Student: The target is a DUF4829 domain-containing protein from Micrococcales, with this sequence: MLIIGLLAGCASRPSASITLPAAGADPRTVLSVYLQALKAGDCKTASRLATSTFSFGSGELCGHVKVWSYTEPGQPALPGNGEAIFSTNLSITGADASMNNGKNTWFYVLKQQADGQWRLVGGGSGP

The starting design is a 69-residue minibinder: MKHYYFVLETLEGVKSKEEREKIVEELKEEAKKYAKPGYEFADVAYLANEDPDSDDYNVLFRFEKDENN

Computed backbone of the complex, before any changes:
Amino acid sequence: MLIIGLLAGCASRPSASITLPAAGADPRTVLSVYLQALKAGDCKTASRLATSTFSFGSGELCGHVKVWSYTEPGQPALPGNGEAIFSTNLSITGADASMNNGKNTWFYVLKQQADGQWRLVGGGSGP
Amino acid sequence: MKHYYFVLETLEGVKSKEEREKIVEELKEEAKKYAKPGYEFADVAYLANEDPDSDDYNVLFRFEKDENN
Repeated sequence: MLIIGLLAGCASRPSASITLPAAGADPRTVLSVYLQALKAGDCKTASRLATSTFSFGSGELCGHVKVWSYTEPGQPALPGNGEAIFSTNLSITGADASMNNGKNTWFYVLKQQADGQWRLVGGGSGP
Repeated sequence: MKHYYFVLETLEGVKSKEEREKIVEELKEEAKKYAKPGYEFADVAYLANEDPDSDDYNVLFRFEKDENN
């Protein structure tokens, strides 16, 4: 009788459960998956949904704060240049002096890329 | 790399497109006065109102700062 197989099943896979959006997913769907990744602390998945210019200074929070919850994004604002801008409320901890722990309003900018896919390109705070 | 700052304004009781556009231009000029240092007005976008009978009109002002490191 051998129980060694039970030990092999203990490997941790913190990010494997998040499904990337289907090709052609609308920007709300892309943002929803990004927010799932953000809440999970799965910054590899989060970065796959964004451009390389989406960084901490431009609205990326993954890896910088702990996000406990988020509101699902509503209808976007459409500035008319292939962008969609969503608001959400994030509940966070681990904030530096520039942010407060607790509820924060956050905006995300998504833009349709040349390949037709929507990616996060920016974000930031509001009042 | 671009940094964004947002201002969301809700206009209540505005009955005409012309009045709405005038108020939006006034609010844009006011928001520019209080923009964070180094940020410039980028654009305005309108949120679709989910209640078509609402007199409310939601306007999102975006400010940007282009930082080159």

Where do they meet?

Tutor: On a patch of target strands that includes Glu83, Ile85, Phe107, Val109 and Gly122 to Gly124. Around it lie loops carrying Gly57 and Ser58, Gln75 to Pro79, and Ser125 to Pro127. All structures and binding effects here are computed predictions, and none come from measurements. Each variant is compared with the parent sequence, meaning the best design so far.

Student: In the binder's first strand, Tyr4 rests on the target's Val109, Gly122 and Gly123. Phe6 lies against Ile85, Phe107, Val109 and Gly124, and makes a backbone hydrogen bond with Ser125. Is the Y4R+F6E variant predicted to hold onto the target as well as before?

Tutor: No, far less well, and the model cannot place it reliably. Putting charges on a largely nonpolar surface probably costs them their water with little in return, though either substitution could be responsible.

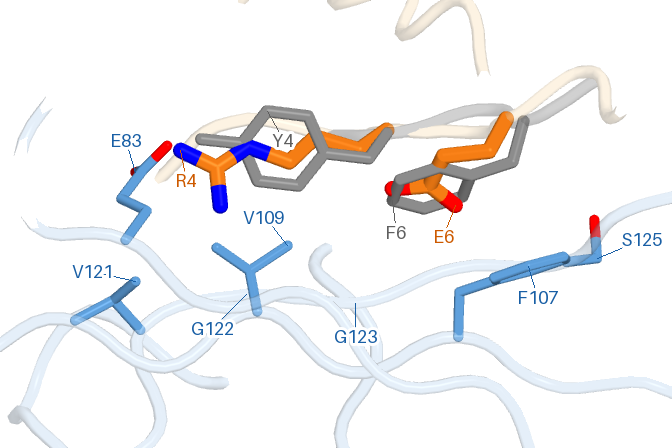
Y4R+F6E on the parent's pose near target Phe107, Val109 and Gly122, with old side chains gray, new ones orange and target residues blue. The close-ups each come from a single predicted structure, whose polar contacts are dashed; only those that persist from model to model count as bonds in the text.

Student: F6I+D43I replaces the same Phe6 along with Asp43, which sits in the binder's second strand near the target's similarly charged Glu83. Is this variant predicted to bind worse?

Tutor: Yes, much worse, with no dependable pose. Removing a like charge sounds helpful, but any benefit may be swamped because the short, branched isoleucine cannot cover what a flat ring does.

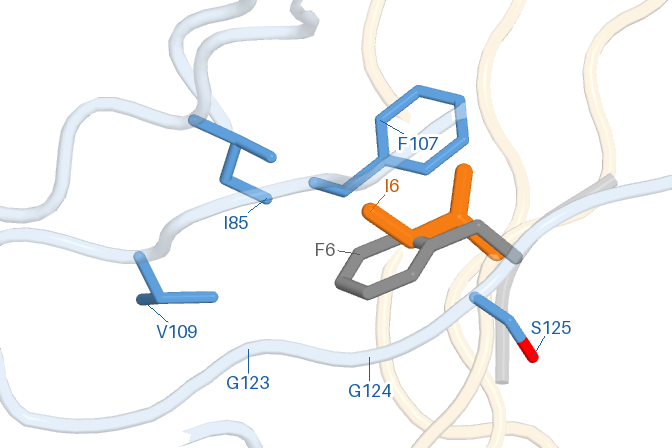
F6I on the parent's pose, beside target Ile85, Phe107 and Val109.

Student: F6I+A45Q also changes the second strand's Ala45, which touches the target's Ala77, Leu78 and Pro79. Does it compromise predicted binding?

Tutor: Yes, severely, and again no convincing complex emerges. F6I is shared with the previous variant, making it the suspect, although glutamine could also crowd the target loop.

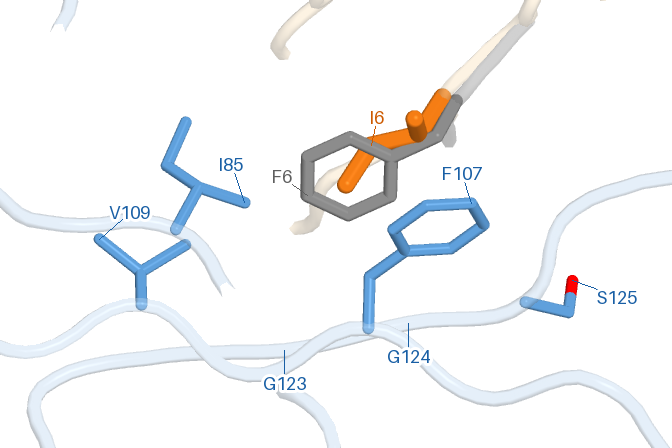
F6I on the parent's pose, with target Ile85, Phe107 and Gly124.

Student: Y4W+L47M changes Tyr4, over Val109 and the glycines, and the binder's loop residue Leu47, against the target's Pro76 and Ala77. Would you expect it to help the binder engage?

Tutor: Yes, it should help, and this becomes the parent sequence. Both new residues keep the old partners. The binder's Tyr5 picks up Ser125, and its Ala48 replaces Glu50 against Gln75. Glycines leave backbone exposed, which may suit tryptophan's broad ring, while flexible methionine may fit the loop better. Their contributions can't be separated.

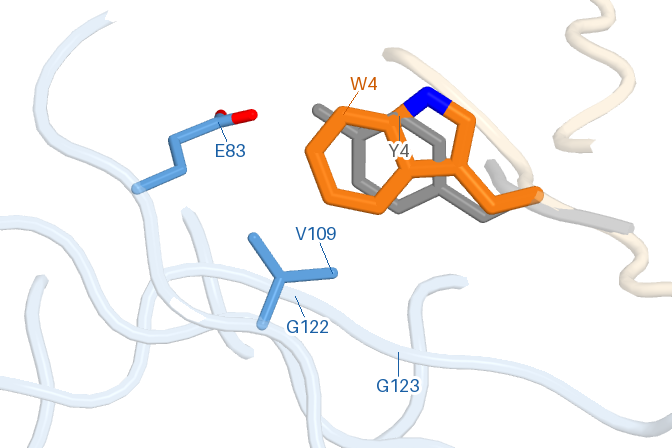
Y4W beside target Val109, Gly122 and Gly123.

Student: Arg62, in the binder's third strand, forms a salt bridge with the target's Glu83 and touches Ile85. Is R62I expected to enhance or reduce affinity?

Tutor: It is expected to reduce it. Ile62 contacts Pro79 and Ile85, but the salt bridge is gone, as are the contacts of the binder's Tyr5 with Ser125 and Ala45 with Ala77. Nonpolar packing apparently doesn't make up for the charge pair.

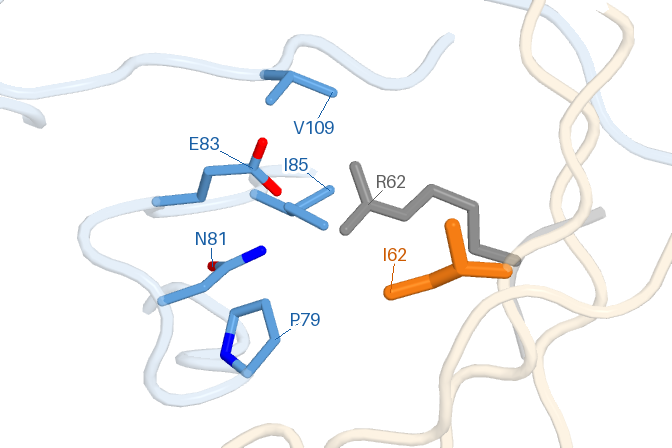
R62I among target Pro79, Glu83 and Ile85.

Student: Tyr34, in the binder's helix, makes no lasting contact with the target. How does predicted affinity change with Y34E?

Tutor: It rises, so Y34E joins the parent sequence. Glu34 doesn't engage the target either, and the binder's Tyr5 loses touch with Ser125 and Gly126, so the contacts don't explain the gain. Glutamate generally suits helices, which might matter.

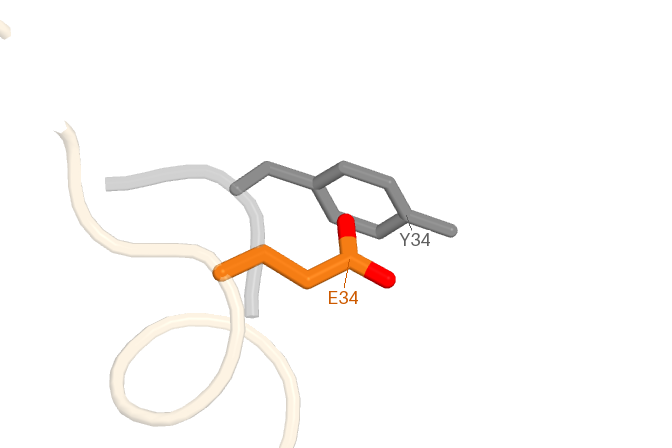
Y34E, with the parent laid onto the variant's pose and no target residue near enough to draw.

Student: The binder's Val7, in the first strand, only grazes Pro127, and its Glu50, in a loop, only grazes Gln75. Should the V7I+E50M variant hold on as well as before?

Tutor: Yes, about as well in the predictions, so the parent stays. Ile7 still just brushes Pro127, and Met50 finds no regular partner. The binder's Tyr5 gains contacts from Ser125 to Pro127, without evident benefit. Both changed positions seem peripheral in this parent.

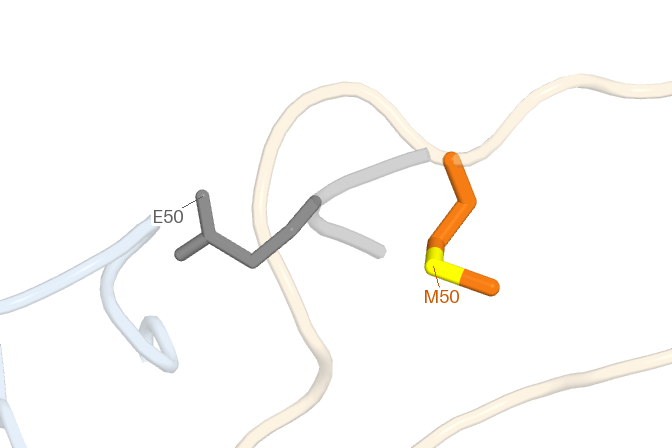
E50M, with the parent laid onto the variant's pose and no target residue within drawing range.

Student: W4Y+R62H changes Trp4, which covers the target's Val109 and Val121 to Gly123, and Arg62, the partner of Glu83. Is it predicted to bind worse?

Tutor: Yes, far worse, and its placement is uncertain. Histidine is shorter than arginine and mostly neutral, so it probably cannot sustain the salt bridge. The starting design docks with Tyr4, but returning to the smaller ring may add to the loss.

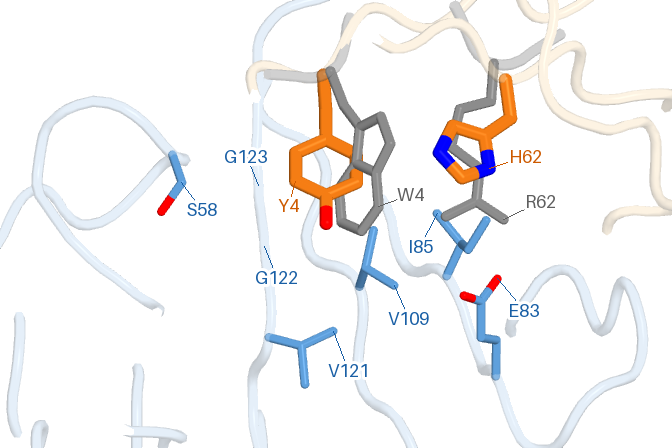
W4Y+R62H with target Glu83, Val109 and Gly122.

Student: Neither Ala31 in the binder's helix nor Phe41 in its second strand keeps up any contact with the target. Does A31L+F41Y compromise predicted binding?

Tutor: No, it's an improvement, and both are carried forward. Leu31 and Tyr41 also stay clear of the interface. They might steady the binder's own fold, but the contacts offer no explanation.

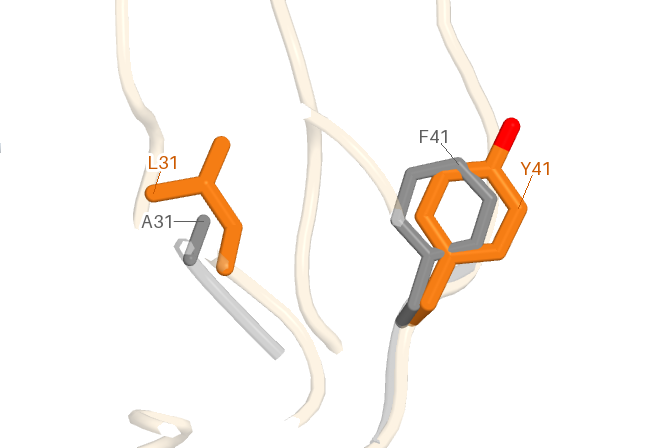
A31L+F41Y, with no target residue close enough to show.

Student: Trp4 now lies on Val109 and Gly122, and Ala45 on Ala77 and Pro79. Would you expect W4Q+A45F to help engagement?

Tutor: No, it should hinder it greatly. Gln4 merely skims Val109 and Gly123 to Ser125. Phe45 keeps alanine's partners and adds Ile85, while the binder's Met1 reaches Thr53 and its Glu50 reaches Gln75. Losing the ring at position 4 plausibly outweighs these gains, though Phe45 could itself be too bulky.

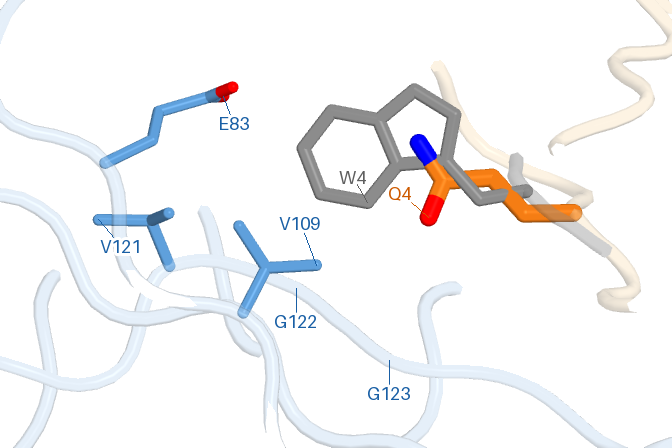
W4Q near target Val109, Gly122 and Gly123.

Student: The binder's Lys2, in the first strand, hardly reaches Ser58, and Asp43 is still near Glu83. Is K2L+D43E expected to enhance or reduce affinity?

Tutor: It is expected to reduce it. Leu2 remains marginal, Glu43 touches Pro79, and the binder's Ala48 gains a backbone hydrogen bond with Pro76. Yet the like charges persist. The longer acid may aggravate the repulsion, or losing lysine's positive charge may matter.

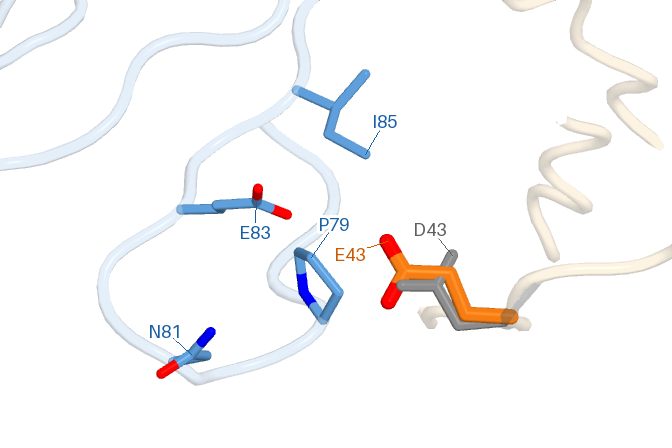
D43E near target Pro79, Asn81 and Glu83.

Student: The binder's Met1 rests on Ser58. Phe6 spans Ile85, Phe107, Val109, Gly123 and Gly124, with its backbone bonded to Ser125. What happens to predicted affinity with M1V+F6Y?

Tutor: It falls sharply. Val1 has no stable contact. Tyr6 keeps the hydrogen bond, Ile85, Phe107 and Gly124, but loses Val109 and Gly123. There may be no comfortable place for a hydroxyl here, although M1V could share the blame.

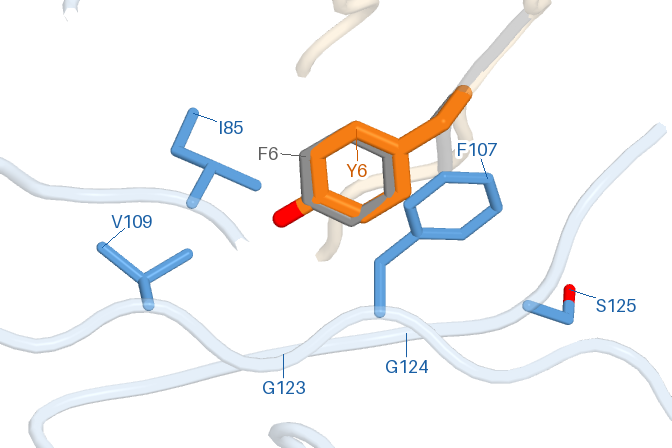
F6Y with target Ile85, Phe107 and Val109.

Student: Y5F+F6L changes that same Phe6 and its strand neighbor Tyr5, which lies against the target's Pro127. Is this variant predicted to hold on as well as its parent?

Tutor: No, much less well. Leu6 retains only Ile85 and Phe107, and the Ser125 hydrogen bond disappears. Phe5 touches Gly126 and Pro127 and Trp4 gains Val121, but the binder's Lys36 leaves Pro127. Leucine seems unable to span the patch, though Y5F may contribute.

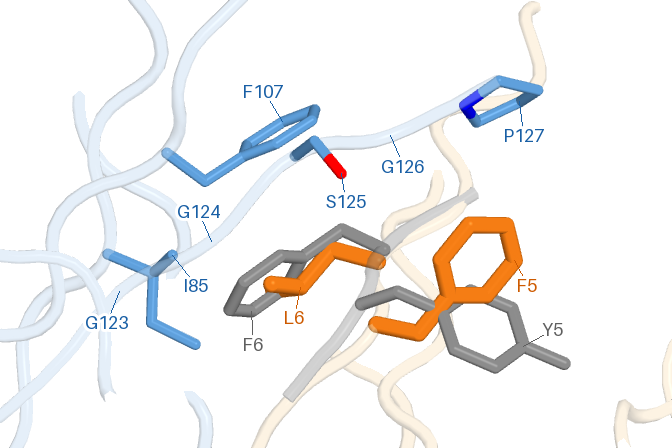
Y5F+F6L beside target Ile85, Phe107 and Pro127.

Student: M1N+V7W replaces Met1, on Ser58, and Val7, which now rests on Pro127. Is it predicted to bind worse?

Tutor: Yes, worse. Asn1 contacts Thr53 instead, and Trp7 stays on Pro127. The binder's Trp4 gains Val121 and its Leu8 gains Phe107, so added contacts are no guarantee. Losing the packing on Ser58 or accommodating the large ring could be the cost.

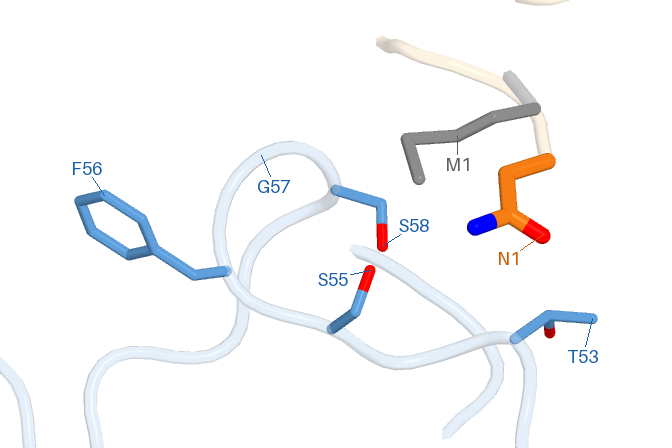
M1N near target Thr53, Gly57 and Ser58.

Student: F6L+M47W changes Phe6, on the patch around Phe107, and Met47, against Pro76 and Ala77. Does it compromise predicted binding?

Tutor: Yes, heavily, leaving no trustworthy pose. Both variants with Leu6 suffer large losses, which points toward that substitution, but a rigid tryptophan might also fit the target loop poorly.

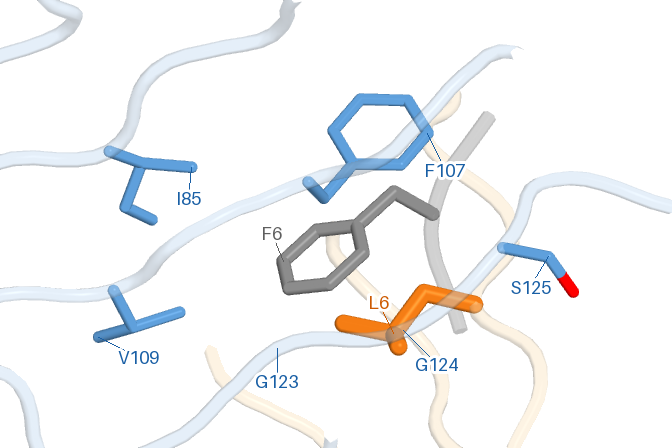
F6L with target Ile85, Phe107 and Gly123.

Student: F6M+Y46F alters Phe6 together with the second strand's Tyr46, which only brushes the target's Pro76 to Leu78. Would you expect it to help?

Tutor: No, it should hinder engagement, though less than the other Phe6 variants. Met6 keeps Ile85, Phe107 and the Ser125 hydrogen bond, but loses Val109 and the glycines. Phe46 remains marginal, and the binder's Ala45 gains Leu78. Methionine's flexibility may let it stand in for part of the ring.

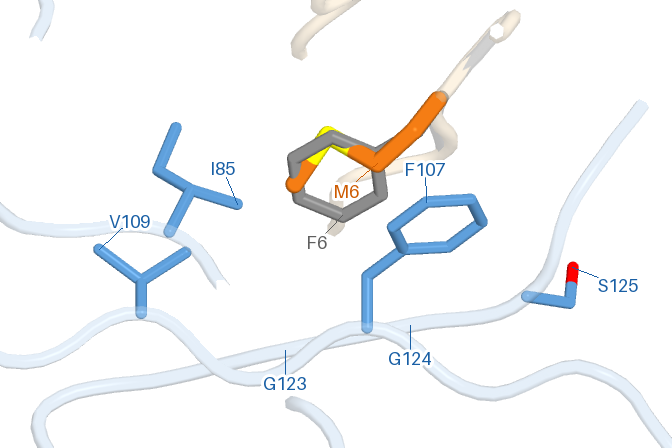
F6M against target Ile85 and Phe107, with Ser125 nearby.

Student: Y5F alone removes the hydroxyl from Tyr5, the residue against Pro127. Is it expected to enhance or reduce affinity?

Tutor: It is expected to reduce it. Phe5 touches Ser125 to Pro127, and the binder's Met1 and Trp4 gain Gly57 and Gly123 respectively. But its Lys36 leaves Pro127, as in the other Y5F variant. The hydroxyl may help organize this edge, though it shows no hydrogen bond to the target.

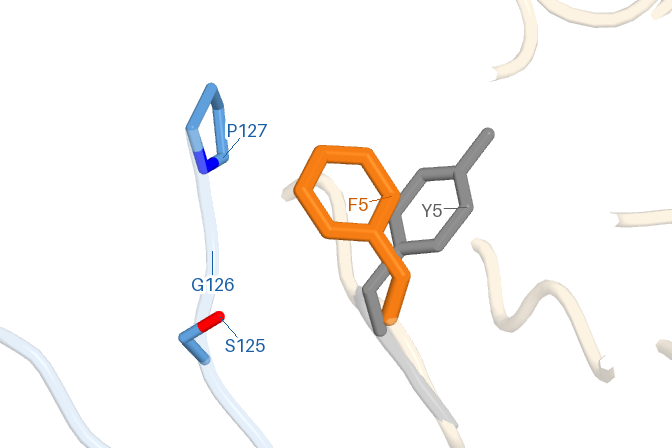
Y5F alongside target Ser125, Gly126 and Pro127.

Student: Which design is best overall?

Tutor: The one carrying Y4W+A31L+Y34E+F41Y+L47M. It is predicted to bind far better than the starting design, and its interface is modelled with confidence: MKHWYFVLETLEGVKSKEEREKIVEELKEELKKEAKPGYEYADVAYMANEDPDSDDYNVLFRFEKDENN

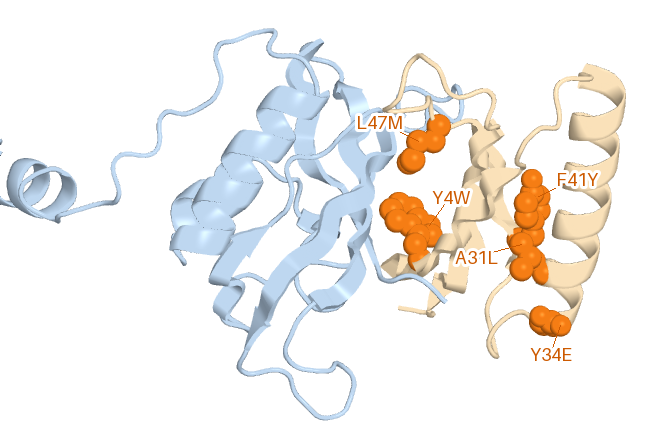
The whole final complex, with the target pale blue, the binder pale orange and side chains that differ from the start as orange spheres.

Student: So what does this target want from a binder?

Tutor: The predictions favor a strand that lays aromatic rings across the target's nonpolar, glycine-rich patch and hydrogen-bonds to the Ser125 backbone. That means phenylalanine at binder position 6, where every replacement comes with a loss, although always alongside another substitution. They favor a broad ring such as tryptophan at 4, tyrosine at 5 against Pro127, and arginine at 62 to pair with Glu83.

Around these, the best design keeps Met1 on Ser58, a small Ala45 and a flexible Met47 against the Pro76 to Pro79 loop, and the untested His3 on Gly57 and Leu60 on Ala77, Ile85 and Phe107. Positions 31, 34 and 41 are worth attention too, despite lying outside the interface.

The predictions argue against charged or non-aromatic side chains at 4 and 6, an added hydroxyl at 6, removing the hydroxyl at 5, and giving up the salt bridge for extra packing.